The target was an orphan protein from Gammaproteobacteria, or possibly one domain of it.

Target sequence: MASDPDKLLKQHPGLTHSELQKVTSHVQREKDEWFLNTVMIEGHSVPFKFKRKKAYKSLTDARVNLTYYPEVETVAGFKVEIMHVVRIKKS

The site lay mainly on strands and adjoining loops, where lysines and arginines sat among aromatic and aliphatic side chains. The binder was an antibody Fv, numbered here sequentially along each chain.

Starting sequences: VH: EVQLVQSGAEVKKPGASVKVSCKASGYTITDYATHWVRQAPGQGLEWIGYILLKPRFITYARKFQGRVTMTADTSTSTVYMELSSLRSEDTAVYYCARAESDFDQGLKYWGQGTLVTVSS VL: DVQVTQSPSSLSASVGDRVTITCRSSQSLQLLEDLDALSWYLHKPGKAPQLLIYEASSRASGVPDRFSGSGSGTDFTLTISSLQPEDFATYYCQQGATDYYTFGQGTKVEIK

Here is the predicted structure of the unmutated complex.
């Protein structure tokens, strides 16, 4: 089906699907009409980011399934890697 | 202002192909998935698939797998949907649409629709 | 595959009536505690669909407050508290919990 990780990776080689990932922190920041979310995942050194129109309950300490891809963000003139999250589901 | 403007109506014979265009303005098409949805006469809305360009994601509904191809031209901000091996039941109004984000915010922005008629 | 089914398929109503349409999913659409991936649309002949409700209960911008959505998991409801002349249309629910989308079969709301 469309949610099969192996099939998804073959169709979209820049896309990663990871299951049962522990969220170690979750920060939400409002900017312009969006809530910008940054989650840190146990075992990953780069932040996972997504945006929504409303704030949600913190995911800290939750286990989540994530679909994401790497993206480069410029912060204070430096290029840093982040993970752009396209889908998140509590496991 | 986000706008999606589609190509004009098409009349096709069974077995032919049709390529519908969707020109986007007010945003960068590589940043958002473009969805395609159709409605045949007397029928409900039917999702066909979506394309995202950065990174490249393409997903088609199972019913259309093998007959639909989605492409884009970033220089003209235009997304295309091509449906091949047309049958009379493919007669429908075809819409392109975009959500406000990558999450399930619903399909907020829609093109005006393109009527495709398949007749012998 | 995830299927969504609306009830009723059609109904007749008068201006001012309270209208309730239901949508049932074959699988839970809840992605997070406060995120159910279900949207509602209004569709009139000759026009593009209009998003009314996203995430089960959030009203899209510009949508009048007489439209409300509720439900979680597999059972969802669209309510129009006082039907207006412009609300005679076909209504669709749509699941977005998977990599593919599925629309319900539609509910036609007609003038009584």
């Amino acid at each position: 089906m469309a949610s099969d990780p192996d099939k998804l990776l073959k169709q979209h080689p820049g896309l990663t699907h990871s299951e049962l990932q522990k969220v170690t922190s979750h920060v939400q920041r409002e900017k312009d009409e969006w809530f910008l979310n940054t989650v840190m995942i146990e075992g990953h050194s780069v932040p996972f980011k997504f945006k929504r129109k409303k704030a949600y309950k913190s995911l800290t300490d939750a286990r989540v399934n994530l679909t994401y891809y790497p993206e480069v963000e410029t912060v204070a003139g430096f290029k840093v890697e982040i993970m752009h999250v396209v889908r998140i589901k509590k496991s | 202002e986000v706008q999606l403007v589609q190509s004009g109506a098409e009349v096709k014979k069974p077995g032919a192909s049709v390529k519908v265009s969707c020109k986007a303005s007010g945003y960068t098409i590589t940043d958002y998935a473009t969805h395609w949805v159709r409605q045949a006469p007397g029928q409900g809305l039917e999702w066909i698939g979506y394309i995202l360009l950065k990174p490249r994601f393409i997903t088609y509904a199972r019913k259309f797998q093998g007959r639909v191809t989605m492409t884009a031209d970033t220089s003209t901000s235009t997304v295309y949907m091509e449906l091949s091996s047309l049958r009379s039941e493919d007669t429908a109004v075809y819409y392109c649409a975009r959500a406000e984000s990558d999450f399930d915010q619903g399909l907020k922005y829609w093109g005006q629709g393109t009527l495709v008629t398949v007749s012998s | 595959d995830v299927q969504v089914t609306q009830s009723p398929s059609s109904l007749s109503a008068s201006v001012g009536d309270r209208v309730t349409i239901t949508c049932r999913s074959s699988q839970s659409l809840q992605l997070l505690e406060d995120l159910d991936a279900l949207s509602w649309y209004l569709h009139k002949p000759g026009k593009a669909p209009q998003l009314l409700i996203y995430e089960a209960s959030s009203r899209a911008s510009g949508v009048p407050d007489r439209f409300s959505g509720s439900g979680s998991g597999t059972d969802f409801t669209l309510t129009i508290s006082s039907l207006q002349p412009e609300d005679f249309a076909t209504y669709y629910c749509q699941q977005g919990a998977t990599d593919y989308y599925t629309f319900g079969q539609g509910t036609k709301v007609e003038i009584k």

All structures and changes in binding were computed, and none was checked by experiment. Each trial altered the parent sequence, the best design up to that point, and was compared with it.

## Trial 1: light L31D and L32W

In CDR-L1, light Leu31 lay against target Lys89 and shared a backbone hydrogen bond with Lys90, while light Leu32 touched target Leu59, Lys89 and Lys90. Together, L31D and L32W were predicted to be very harmful. The variant could not be placed reliably. A charge and a bulky ring may have fitted poorly where the leucines had packed, but their effects were not separated.

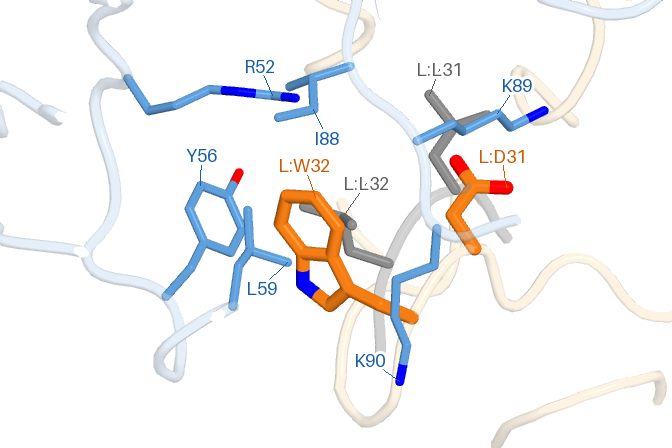
Light L31D and L32W near target Leu59, Lys89 and Lys90, with old side chains gray, new ones orange and target residues blue. Dashes in these pictures mark polar contacts in a single prediction; a bond that most other predictions lack is treated as absent in the text.

## Trial 2: heavy T59L

Heavy Thr59, in CDR-H2, only grazed target His12. T59L was predicted to be harmless but brought no real gain, so it was not kept. The leucine found no lasting partner, suggesting a peripheral position, although heavy Lys54 gained a salt bridge to target Glu71.

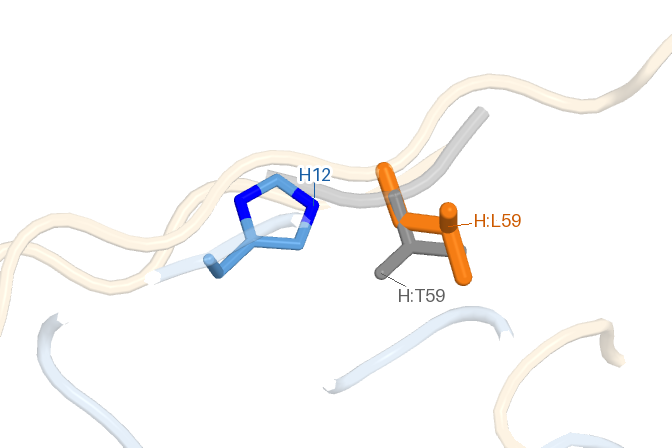
Heavy T59L beside target His12.

## Trial 3: heavy F57Y and light L35K

Heavy Phe57 (CDR-H2) rested on target His12 and Leu15, and light Leu35 (CDR-L1) on target Arg52 and Tyr56. The prediction for F57Y with L35K was very harmful, and no dependable binding arrangement emerged. The lysine may have been repelled by target Arg52, though the added hydroxyl could also have contributed.

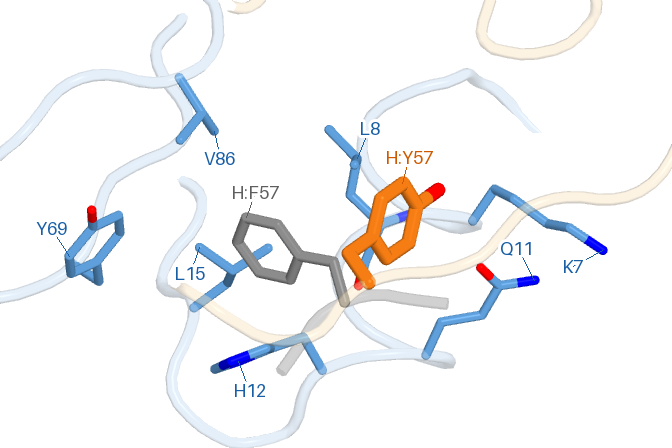
Heavy F57Y among target His12, Leu15 and Tyr69.

## Trial 4: heavy F57Y and light E55Y

Heavy F57Y, beside target His12 and Leu15, was next paired with light E55Y. In CDR-L2, light Glu55 had formed salt bridges to target Arg52 and Lys54 and a hydrogen bond to Tyr56. This pair was also predicted to be very harmful, leaving the complex uncertain. Losing the acid was a plausible cause, but so was the change shared with trial 3.

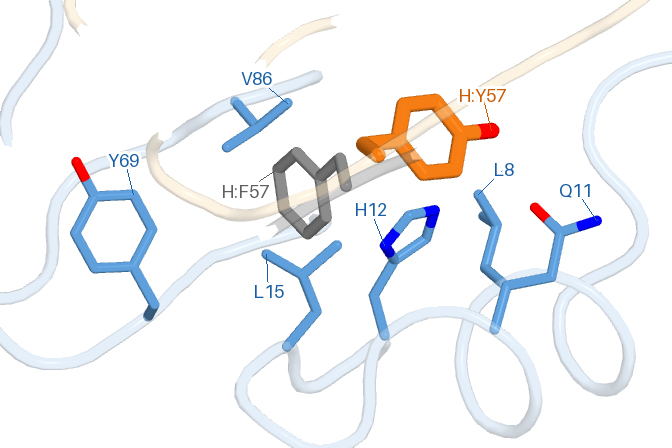
Heavy F57Y near target Gln11, His12 and Leu15.

## Trial 5: heavy T59Q

T59Q put a longer polar side chain where heavy Thr59 had brushed target His12. It was predicted to be essentially neutral, and the parent sequence stood. Contacts elsewhere rearranged, notably around target Tyr56, but the glutamine, like the earlier leucine, did not engage the target steadily.

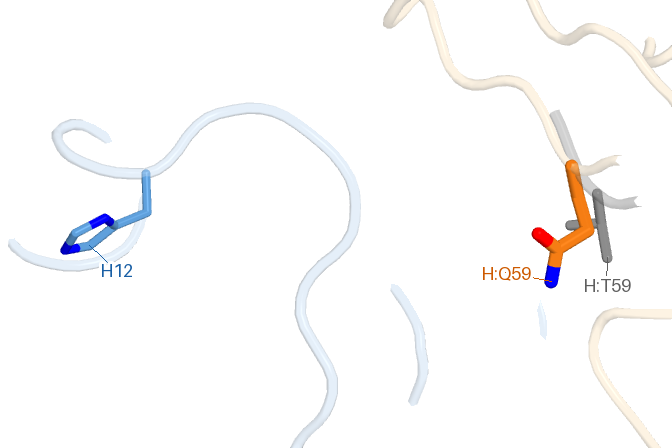
Heavy T59Q beside target His12.

## Trial 6: heavy I58Y and light L32D

Heavy Ile58 (CDR-H2) hydrogen-bonded through its backbone to target His12, and light Leu32 lay against target Leu59, Lys89 and Lys90. Combining I58Y with L32D was predicted to be very harmful. No trustworthy model of the complex resulted. Despite the nearby lysines, aspartate may have been a poor substitute for nonpolar packing, although the tyrosine could not be ruled out.

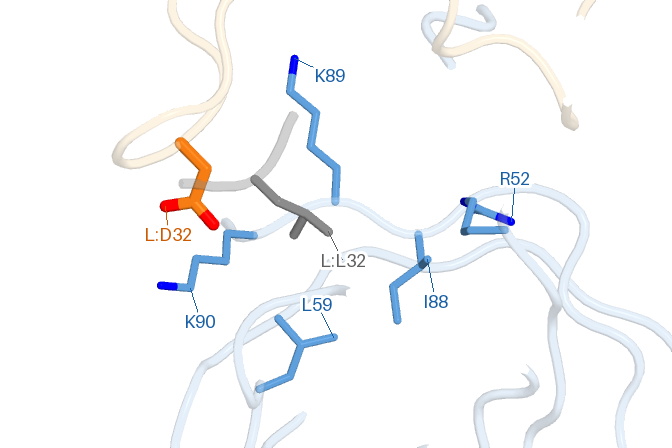
Light L32D near target Leu59, Ile88, Lys89 and Lys90.

## Trial 7: light D34V

Light Asp34, in CDR-L1, touched target Tyr56 and hydrogen-bonded to the backbone of Lys57. On its own, D34V was predicted to be very harmful, and its contacts could not be established. Valine's side chain cannot accept a hydrogen bond, so the loop probably lost an anchor or its preferred shape.

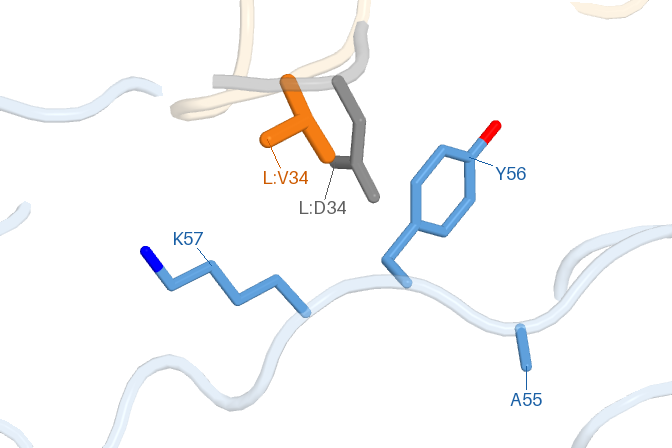
Light D34V, laid onto the parent's pose, beside target Ala55, Tyr56 and Lys57.

## Trial 8: light E33L and Y54H

Light Glu33 (CDR-L1) leaned on target Lys57 and formed a salt bridge with it, while light Tyr54, in the framework, scarcely reached target Lys53. E33L with Y54H came out as very harmful in the prediction. The antibody had no well-defined placement. The lost charge pair seemed the likelier cause, though neither change was tried alone.

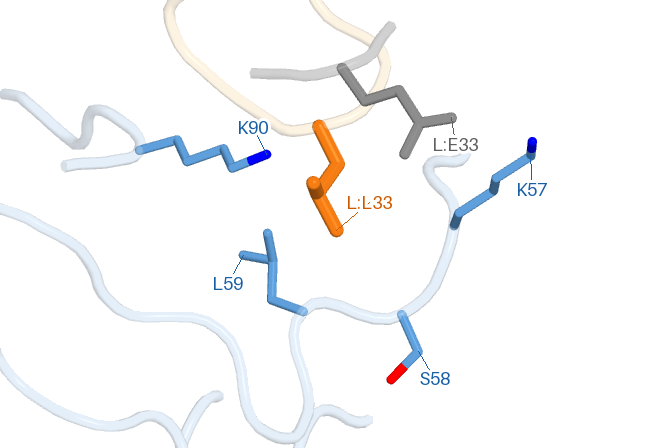
Light E33L near target Lys57, Leu59 and Lys90.

## Trial 9: light E33D and S58D

Light E33D shortened the acid paired with target Lys57, and light S58D replaced a CDR-L2 serine that hydrogen-bonded to target Lys54. The pair was predicted to be helpful, and both changes entered the parent sequence.

In a shifted pose, light Asp33 formed salt bridges to target Lys57 and Lys90, and light Asp58 to target Lys54, while light Leu32 lost contact with target Lys90. Better charge pairing with this basic surface probably explained the gain, which could not be assigned to either change alone.

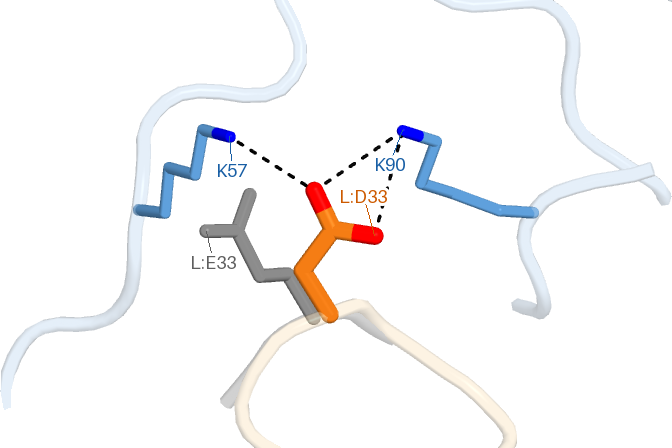
Light E33D with target Lys57 and Lys90.

## Trial 10: heavy P55A

Heavy Pro55, in CDR-H2, now sat against target Gly14 and Tyr69. P55A was predicted to be very helpful and was carried forward.

Heavy Ala55 made a backbone-to-backbone hydrogen bond with target Gly14 and touched Leu15 and Tyr69. Its neighbour, heavy Lys54, settled against target Tyr69 and Glu71. Proline lacks an amide hydrogen and restricts the backbone, so alanine probably freed the loop to pair with the target while remaining small enough to fit.

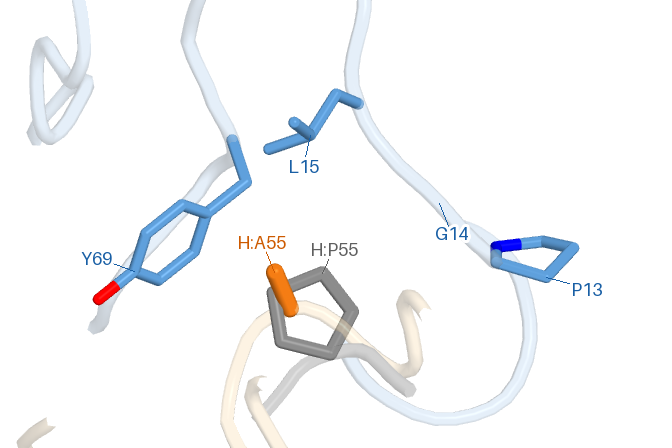
Heavy P55A among target Pro13, Gly14, Leu15 and Tyr69.

## Trial 11: heavy A55R and light D33S

Heavy Ala55 engaged target Gly14, Leu15 and Tyr69, and light Asp33 paired with target Lys57 and Lys90. Introducing A55R and D33S was predicted to be very harmful. The antibody moved, and neither new residue held a stable contact. Arginine was probably too large for the space and serine lacked the charge, so either could have been responsible.

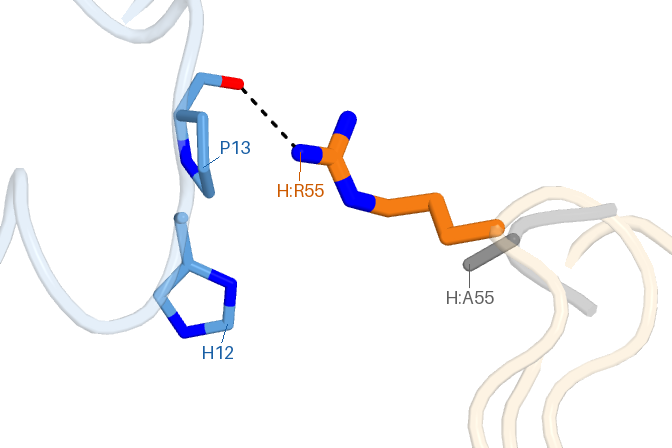
Heavy A55R near target His12 and Pro13, with the old binder laid onto the new pose.

## Trial 12: light L32I and E55Q

In this parent sequence, light Leu32 touched target Leu59, Ile88, Lys89 and Lys90, and light Glu55 formed salt bridges to target Arg52 and Lys54. L32I with E55Q was predicted to be very harmful. The isoleucine traded target Lys90 for Tyr56, the glutamine merely skimmed target Lys54, and light Asp33 lost its bridge to target Lys57. Lost charge and altered branching may both have mattered.

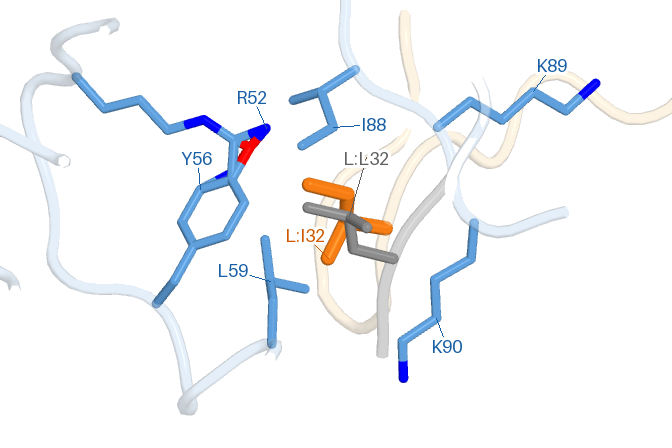
Light L32I among target Tyr56, Leu59, Ile88, Lys89 and Lys90.

## Trial 13: light L35F and E55Q

Light L35F enlarged the leucine resting on target Arg52, while light E55Q neutralized the partner of target Arg52 and Lys54. The predicted effect was harmful. As the pose changed, the phenylalanine met target Lys54, Ala55 and Tyr56, and the heavy chain reached target Leu9, but the glutamine had no consistent partner. The new packing apparently did not compensate for the lost salt bridges.

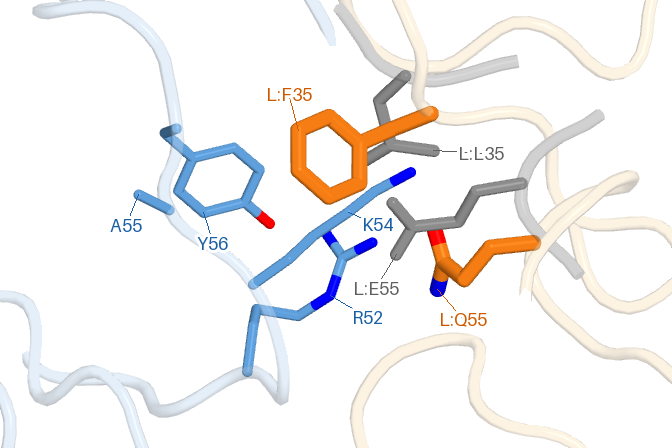
Light L35F and E55Q near target Arg52, Lys54, Ala55 and Tyr56.

## Trial 14: light L31I and T98L

Light Leu31 touched target Arg87 and Lys89 and paired with the backbone of Lys90. Light Thr98 (CDR-L3) hydrogen-bonded through its backbone to target Arg87. L31I and T98L were jointly predicted to be very harmful. In the displaced complex, the isoleucine retained only target Arg87, the new leucine met target Asp4, and light Asp99 lost its salt bridge to target Arg87. Either change may have loosened the hold on this strand.

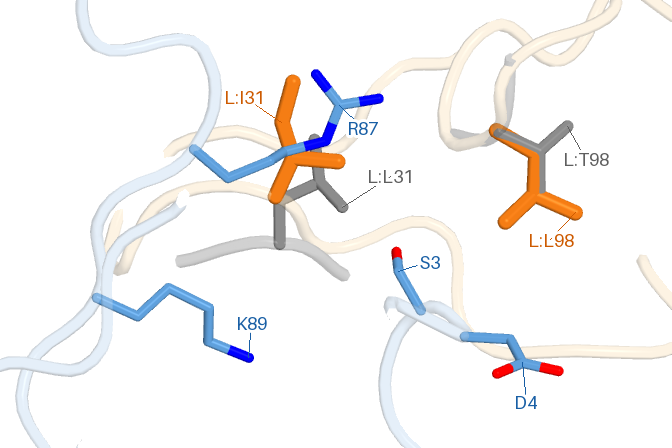
Light L31I and T98L near target Asp4, Arg87 and Lys89, with the old binder laid onto the new pose.

## Trial 15: heavy R56L and light E55Q

Heavy Arg56 (CDR-H2) shared a backbone hydrogen bond with target Gly14, and light Glu55 paired with target Arg52 and Lys54. R56L with E55Q was predicted to be harmful. The leucine touched target His12 but lacked the backbone bond, and the glutamine made only glancing contacts. Both polar losses may have contributed.

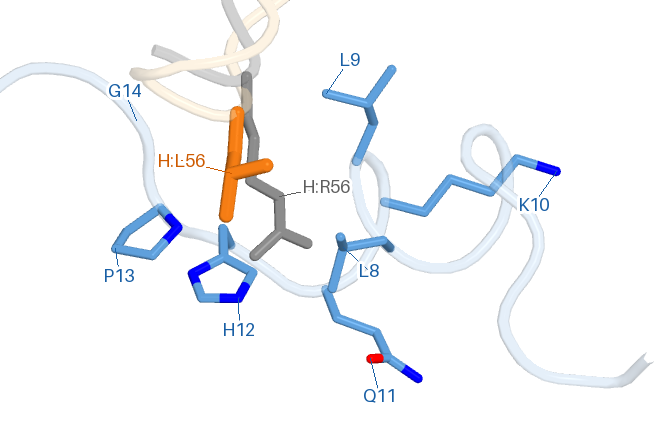
Heavy R56L near target His12, Pro13 and Gly14.

## The final design and what the target favors

The best design came from trial 10 and carried heavy P55A with light E33D and S58D. It was predicted to be a large improvement on the start, with a confidently modelled interface.

Final sequences: VH: EVQLVQSGAEVKKPGASVKVSCKASGYTITDYATHWVRQAPGQGLEWIGYILLKARFITYARKFQGRVTMTADTSTSTVYMELSSLRSEDTAVYYCARAESDFDQGLKYWGQGTLVTVSS VL: DVQVTQSPSSLSASVGDRVTITCRSSQSLQLLDDLDALSWYLHKPGKAPQLLIYEASDRASGVPDRFSGSGSGTDFTLTISSLQPEDFATYYCQQGATDYYTFGQGTKVEIK

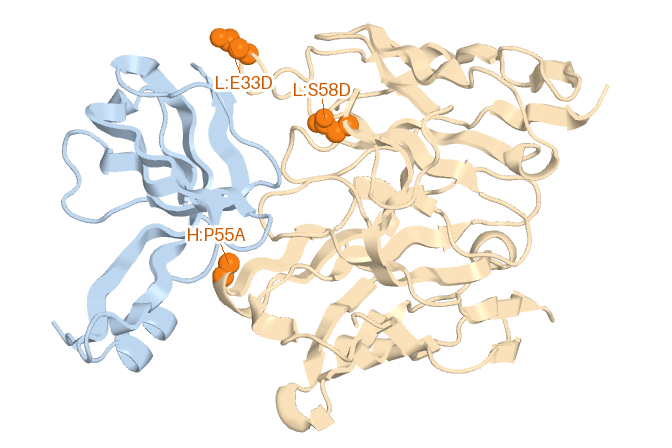
The final complex, with the target pale blue, the binder pale orange and side chains differing from the start as orange spheres.

The predictions favored acids facing the target's basic residues: light Asp33 at target Lys57 and Lys90, light Glu55 at target Arg52 and Lys54, and light Asp58 at target Lys54. They also favored small alanine over proline at heavy 55, where CDR-H2 paired with the backbone of target Gly14. Leucines at light 31, 32 and 35 and heavy Phe57 supplied nonpolar packing. Heavy Phe103, against target Phe50, Arg52 and Val85 through Ile88, and light Asp99, paired with target Arg87, looked important but were never varied. Heavy 59 tolerated leucine or glutamine without benefit.

The predictions disfavored valine in place of light Asp34. They also disfavored every variant that removed the acid at light 33 or 55, put arginine at heavy 55 or tyrosine at heavy 57, or replaced those leucines, even with isoleucine, although these changes were only tried alongside others.